A binder for this site on a BTB domain-containing protein from Panagrolaimus faces a mixed chemical problem. The target's helices present nonpolar side chains, including Val58, Phe85 and Trp88, among the acidic Glu55, Glu59, Glu63 and Glu84, so covering the former means also accommodating charge. All structures and binding changes described here are computational predictions, and none has been confirmed by measurement.

Target sequence: MKEKSDNCVEIIEFNPEIVEKMIEFCESDDIKEYENCEEDLFKIAHKYEILVLMEFAVEKMAESLSFSNIEARLQIANLYDLKEFKKWCMQFVFRNNIEIEY

Starting nanobody: QVQLVQSGGGLVQAGGSLRLSCAASVRIFFGKTVGWYRQAPGKQRELVADILGFGDTFYADSGKGRFTISRDNAKNTVYLQMNRLKPEDTAVYYCHAGSLASSTEKAWGQGTQVTVSS

The predicted pose of the binder on its target:
């Protein structure tokens, strides 16, 4: 969990692959392979206040909404106060007649 | 806050076509979603089509296959081409710009009336 090197320890709470993708985005404004990393990319971007990466990750979460991830995506929208993303998620919920927890 | 100015609405017979335009007062920034909602009298505003800030387009079922959204970055303008219009498409159409990651409200255009007569 924690690392002896102070600078390296701050990122160890994220999978090294996610850290590499964050660095890739910061260097090139793109991530070539983000499938299944969207939520983790959002969380790392939010923690380190990388606003453009947050926008990238939210849009990729929006594009990949599915029955299997909708509850987790709504939890993220609520926890981080993403009002526009929540509206997007709710349109998916209504179109698909999904029952959500109260 | 970006200002959005719309044009292109009006009255058309069923089966006809219209092209809506929405010009932004400043360059639309990388990462911004732009598109259209519509609102018929007594109904809630509903999504019609969006271009997401990082690339993909999205179409609501009501206009899928008939409506095409496009963007001209040189003119800071987004377009909605509406073909094979139906009376059910009658509404005020609002363009918008914003970020899905935002906790604040998106920018809205002034609205344009589209009326489709049978």
């Amino acid at each position: 969990m924690k690392e002896k090197s102070d600078n390296c320890v701050e990122i160890i709470e994220f999978n090294p692959e996610i850290v590499e993708k964050m660095i890739e985005f910061c260097e090139s404004d793109d991530i070539k392979e983000y499938e299944n990393c969207e939520e983790d990319l959002f969380k790392i971007a939010h923690k380190y206040e990388i606003l453009v990466l947050m926008e990238f990750a939210v849009e990729k979460m929006a594009e990949s909404l599915s029955f299997s991830n909708i509850e987790a995506r709504l939890q993220i929208a609520n926890l981080y106060d993403l009002k526009e993303f929540k509206k997007w998620c709710m349109q998916f919920v209504f179109r698909n007649n999904i029952e959500i927890e109260y | 806050q970006v200002q959005l100015v719309q044009s292109g609405g009006g009255l058309v017979q069923a089966g006809g076509s219209l092209r809506l335009s929405c010009a932004a007062s400043v360059r639309i920034f990388f990462g911004k979603t732009v598109g259209w909602y519509r609102q018929a009298p007594g109904k809630q505003r509903e999504l019609v089509a969006d271009i997401l800030g990082f690339g993909d387009t999205f179409y609501a079922d009501s206009g899928k296959g008939r409506f095409t959204i496009s963007r001209d970055n040189a003119k800071n303008t987004v377009y909605l081409q509406m073909n094979r219009l139906k009376p059910e498409d009658t509404a005020v159409y609002y363009c918008h710009a914003g970020s899905l990651a935002s906790s604040t409200e998106k920018a809205w255009g002034q609205g344009t009336q589209v009326t489709v007569s049978s």

Residues are numbered sequentially along each chain, not by an antibody scheme. Mutations always refer to the binder, and each variant is built on and compared with the current lead, initially the starting nanobody.

## Variant 1: L100M

The predicted outcome of L100M for engagement of the target is a large loss. Leu100, in the binder's CDR3, lies against target Glu84 and Trp88 and forms a backbone hydrogen bond with target Phe85. With methionine, no reliable complex emerges. The branched leucine may help seat this particular loop, but without a pose the cause is uncertain.

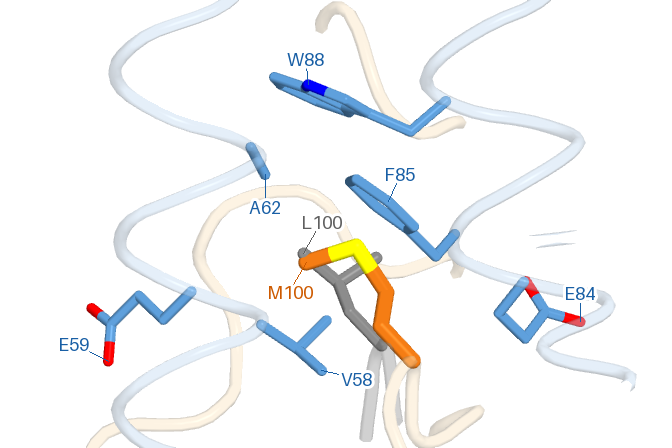
L100M beside target Val58, Phe85 and Trp88, with the old side chain in gray, the new one in orange and target residues in blue. Here and below, any dashes link polar atoms that lie close in one sampled model; only those that persist from model to model count as bonds in the text.

## Variant 2: D56V+A101I

D56V+A101I improves predicted binding and becomes the current lead. In CDR2, Asp56 places a negative charge near target Glu63, and valine keeps the contact without the repulsion. In CDR3, Ile101 retains alanine's contacts with target Glu55 and Val58 and also reaches Met54. Charge relief and fuller nonpolar packing are both plausible contributors, and this variant does not separate them.

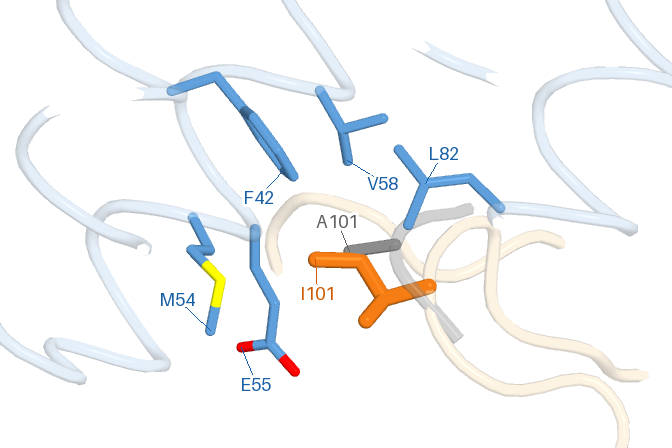
A101I with target Met54, Glu55 and Val58.

## Variant 3: L100M

For L100M on the new lead, predicted binding is steady, and leucine stays. Met100 preserves packing against target Val58, Phe85 and Trp88 and adds Glu84, but loses the backbone hydrogen bond. Binder Asp50 gains a salt bridge to target Lys87 while approaching the like-charged Glu84. These changes may cancel. The contrast with variant 1 suggests that tolerance of methionine depends on the surrounding binder residues.

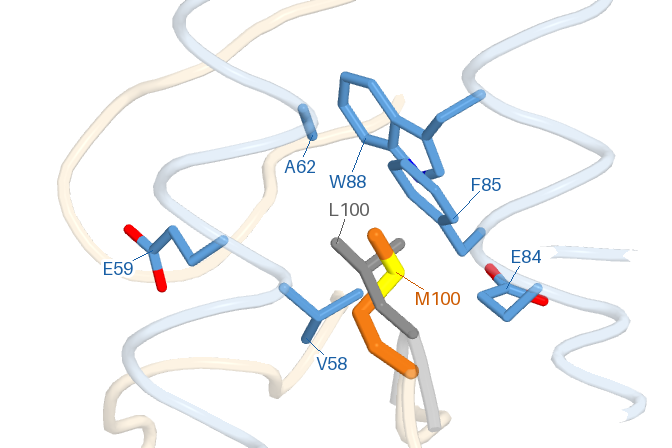
L100M with target Val58, Glu84, Phe85 and Trp88.

## Variant 4: L52N+F54N

Against the current lead, L52N+F54N is at a large predicted disadvantage. In the lead's CDR2, Leu52 rests on target Glu59 and Trp88, and the backbone of Phe54 hydrogen-bonds to Glu59. The variant has no dependable pose. Two small polar amides probably replace the nonpolar surface of this loop poorly, although neither mutation can be blamed individually.

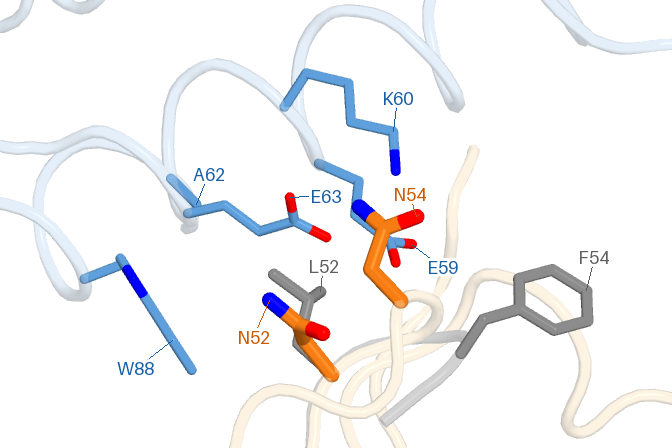
L52N+F54N laid onto the earlier design's pose, near target Glu59, Glu63 and Trp88.

## Variant 5: T57A+L100M

The modelled outcome of T57A+L100M is a loss of binding. Thr57, in CDR2, has no persistent target contact, and alanine only grazes target Trp88. Met100 gains target Ala62 and Glu84 but gives up Trp88 and the backbone bond to Phe85. Since L100M alone is neutral on this lead, adding T57A appears unfavorable here, for reasons the contacts leave unclear.

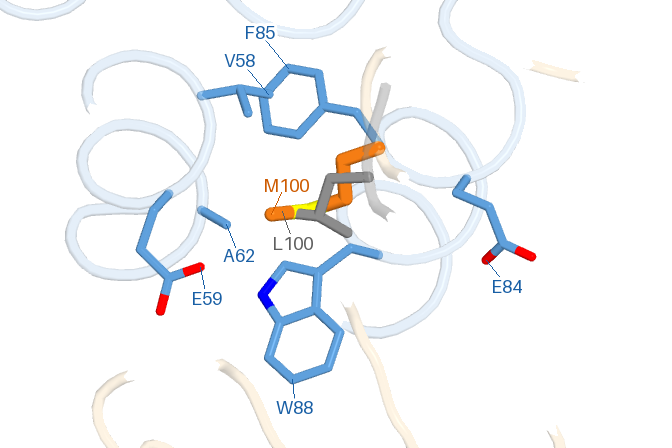
L100M with target Val58, Ala62, Glu84, Phe85 and Trp88.

## Variant 6: L52Y

L52Y greatly weakens predicted binding. Leucine's packing against target Glu59 and Trp88 gives way to a complex that cannot be placed with confidence. This single mutation shows that position 52 is sensitive, probably because a rigid phenolic ring does not fit the space that leucine occupies.

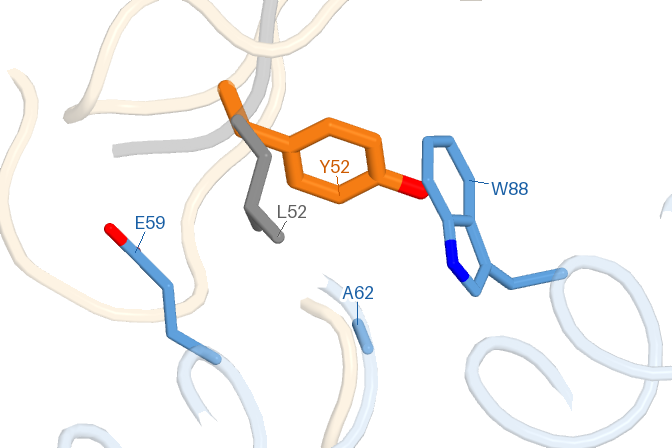
L52Y with target Glu59, Ala62 and Trp88.

## Variant 7: L52R+S99K+L100W

For L52R+S99K+L100W, predicted binding is much lower, with no credible pose. The mutations replace both binder leucines that contact target Trp88, along with a CDR3 serine that skims target Glu84. Added positive charge might seem suited to an acidic surface, but larger side chains at closely packed positions may outweigh any attraction. Their separate effects are unresolved.

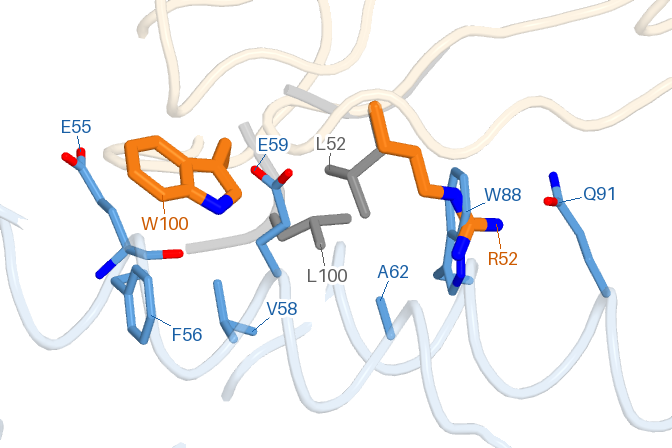
L52R and L100W laid onto the earlier design's pose, near target Val58, Glu59 and Trp88.

## Variant 8: S103M

Between S103M and the current lead, the predicted advantage goes to the lead. Ser103, in CDR3, sits against target Glu84, whereas methionine contacts target Lys83 instead. A long nonpolar side chain may be poorly suited to this charged edge of the site.

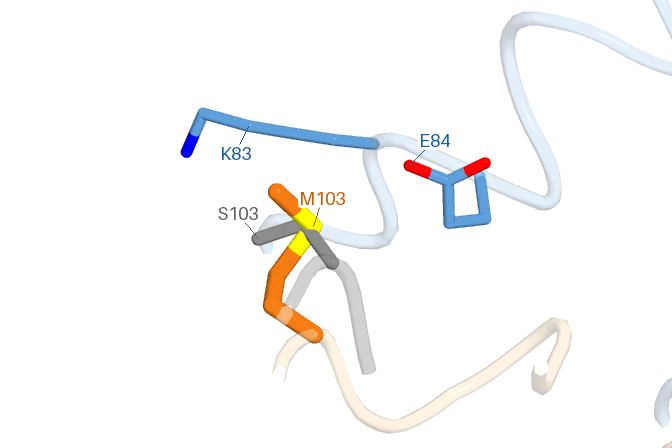
S103M with target Lys83 and Glu84.

## Variant 9: F30Y+L100M

The computed outcome of F30Y+L100M is essentially no change in binding, and neither mutation is kept. Phe30, in CDR1, lies on target Glu55, Phe56 and Glu59. Tyrosine shifts to target Val52 and Asp29, hydrogen-bonding to the latter. Met100 keeps leucine's packing partners, while its backbone bond goes to target Glu55 rather than Phe85. The new contacts seem merely to replace the old.

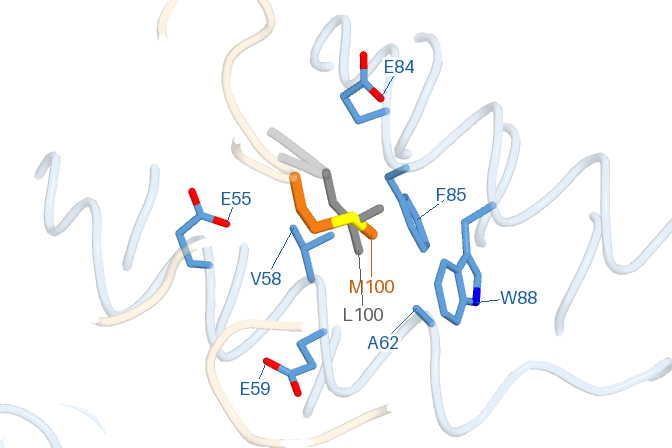
L100M with target Glu55, Val58, Phe85 and Trp88.

## Variant 10: G53S+I101V

G53S+I101V weakens predicted binding. Ser53, in CDR2, forms a hydrogen bond to target Glu59, which glycine only brushes. Val101 touches the same target Met54, Glu55 and Val58 as isoleucine, but with one carbon fewer. Looser filling of this patch could explain the loss, though serine may also contribute, as could the lost contact between binder Phe30 and target Glu59.

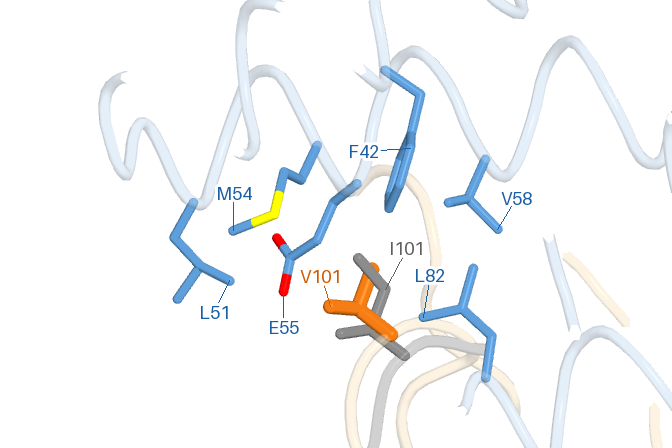
I101V with target Met54, Glu55 and Val58.

## Variant 11: T33V+L100M

For T33V+L100M, predicted binding is higher, and both mutations enter the current lead. In CDR1, Thr33 lightly touches target Trp88, and Val33 lightly touches both Trp88 and Glu84. Met100 trades Trp88 and the backbone bond for target Glu59, Ala62 and Glu84, keeping Val58 and Phe85. The backbone of binder Gly53 also bonds to target Glu59. Comparison with variant 3 points to Val33 as the useful addition alongside Met100, perhaps because a methyl suits the neighboring indole better than a hydroxyl does.

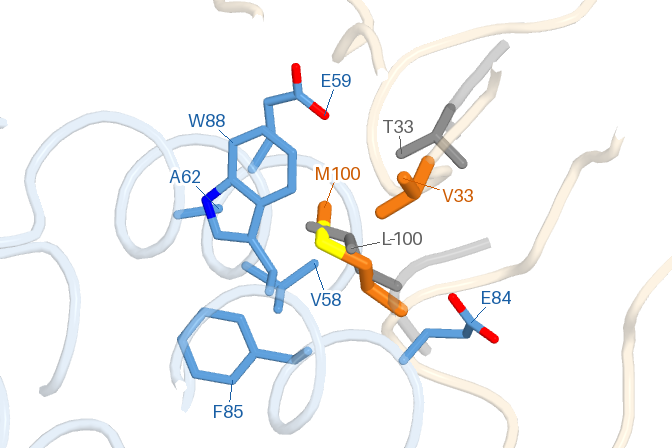
T33V+L100M with target Val58, Ala62, Glu84, Phe85 and Trp88.

## Variant 12: T57A

T57A holds a predicted advantage over the current lead and is carried forward. Threonine and alanine both make only marginal contact with target Trp88. Elsewhere, binder Val33, Asp50 and Leu52 gain packing on target Glu84, Trp88 and Glu63, respectively, while binder Phe30 and Val56 lose contacts. The effect is probably indirect and, given variant 5, dependent on having Val33.

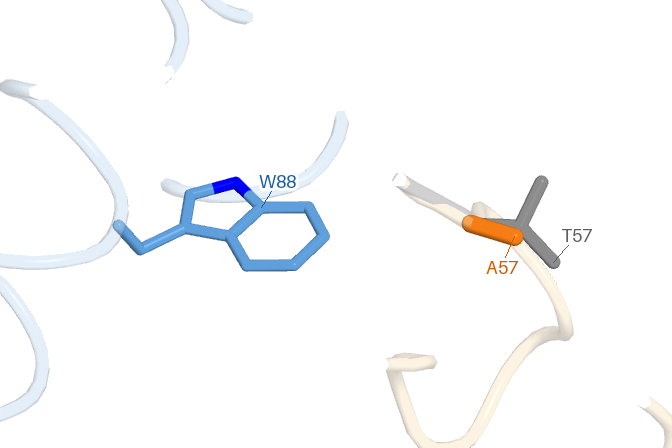
T57A with target Trp88.

## Variant 13: F30L+K32W+S103P

The predicted outcome of F30L+K32W+S103P is an improvement, making this variant the current lead. Phe30 has by now retained only target Glu59, whereas Leu30 covers Glu55, Phe56 and Glu59. Trp32 gives up lysine's salt bridge to target Glu55 and only skirts Glu55 and Glu59. Pro103 has no persistent contact, where serine grazes target Lys83. Better CDR1 packing or a stiffer CDR3 could be responsible, but no mutation is isolated. The salt bridge is evidently dispensable in this combination.

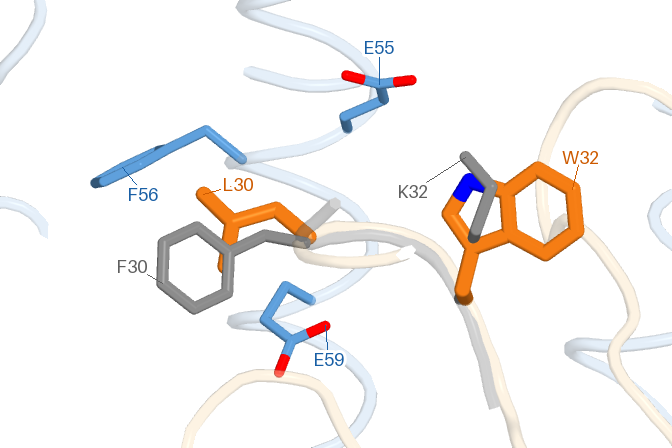
F30L and K32W with target Glu55, Phe56 and Glu59.

## Variant 14: G53Y+E105L

G53Y+E105L has no appreciable effect on predicted binding and is not retained. Tyr53 keeps glycine's backbone hydrogen bond to target Glu59, and CDR3 position 105 stays clear of the target with either side chain. Binder Phe54 loses its bond to Glu59, and binder Leu30 its contact with target Glu55, at no evident net cost.

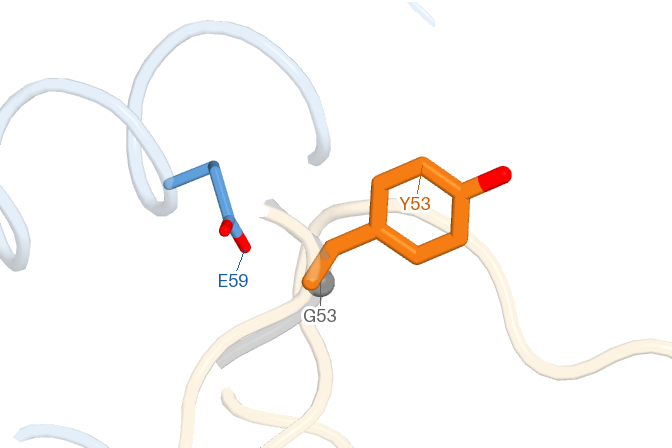
G53Y with target Glu59.

## Variant 15: G53Y

For G53Y alone, predicted binding is steady, so glycine stays. The backbone bond from position 53 to target Glu59 persists, and that from binder Phe54 is again lost. The ring adds no packing, which suggests that this position works mainly through its backbone.

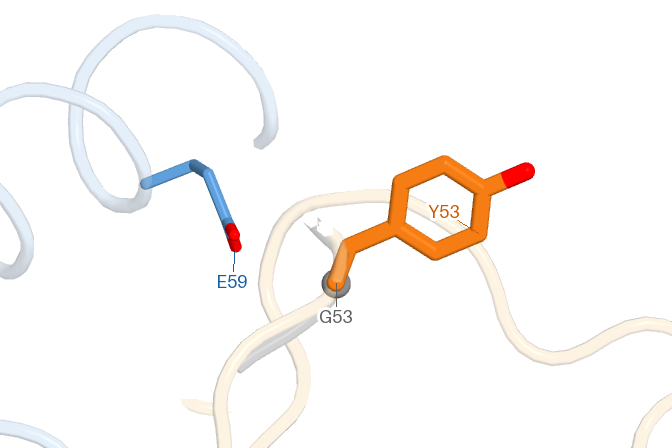
G53Y with target Glu59.

## Variant 16: G53Y+F58S

G53Y+F58S ties with the current lead in predicted binding and is not adopted. Tyr53 behaves as before. Phe58, in CDR2, lies against target Trp88, Gln91 and Arg95, while serine keeps the Trp88 contact and hydrogen-bonds to the other two. Target Arg95 loses its backbone bond with binder Tyr59 and its salt bridge with binder Asp61. The new polar contacts may offset these losses.

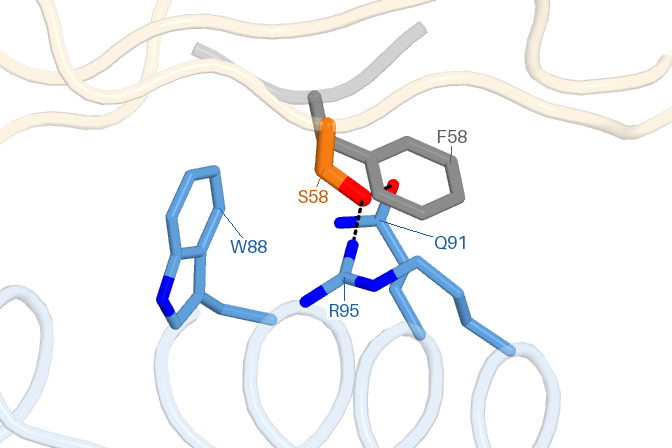
F58S with target Trp88, Gln91 and Arg95.

## The resulting design and the site's preferences

The best design is variant 13, which carries F30L+K32W+T33V+D56V+T57A+L100M+A101I+S103P. Its modelled interface is confident, and it is predicted to bind far better than the starting nanobody.

Final nanobody: QVQLVQSGGGLVQAGGSLRLSCAASVRIFLGWVVGWYRQAPGKQRELVADILGFGVAFYADSGKGRFTISRDNAKNTVYLQMNRLKPEDTAVYYCHAGSMISPTEKAWGQGTQVTVSS

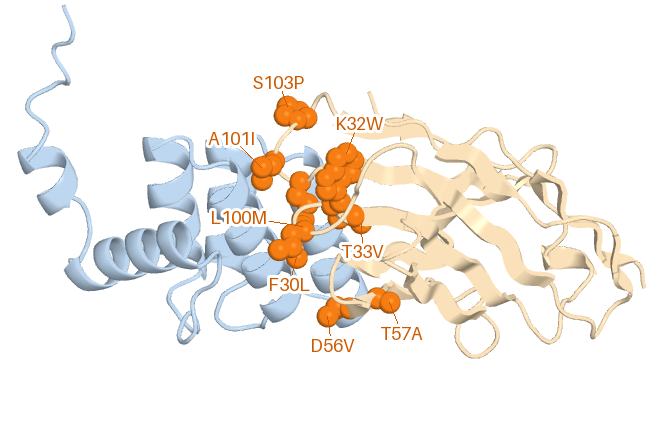
The whole final complex, with the target in pale blue, the binder in pale orange and side chains that differ from the start as orange spheres.

The predictions favor a core of aliphatic binder side chains. Leu52 lies on target Ala62, Glu63 and Trp88, with Val33 also against Trp88. Met100 covers target Val58, Ala62, Glu84 and Phe85, Ile101 covers Met54, Glu55 and Val58, and Leu30 reaches Phe56. Methionine at 100 and alanine at 57 appear in improved variants only alongside Val33.

Around this core, the models favor meeting target Glu59 with backbone hydrogen bonds from binder positions 31, 53 and 54, and facing target Glu63 with an uncharged residue such as Val56. Near target Gln91 and Arg95, binder position 58 accepts either an aromatic ring or a small hydrogen-bonding side chain, with Asp50, Tyr59 and Asp61 supplying polar contacts in the final design.

The predictions argue against tyrosine at binder position 52 and methionine at 103. Less directly, because the mutations come in combinations, they disfavor polar or charged replacements for Leu52, tryptophan at 100 and a smaller side chain at 101. An added hydrogen bond or salt bridge does not by itself signal stronger predicted binding, and each mutation needs reassessing when its neighbors change.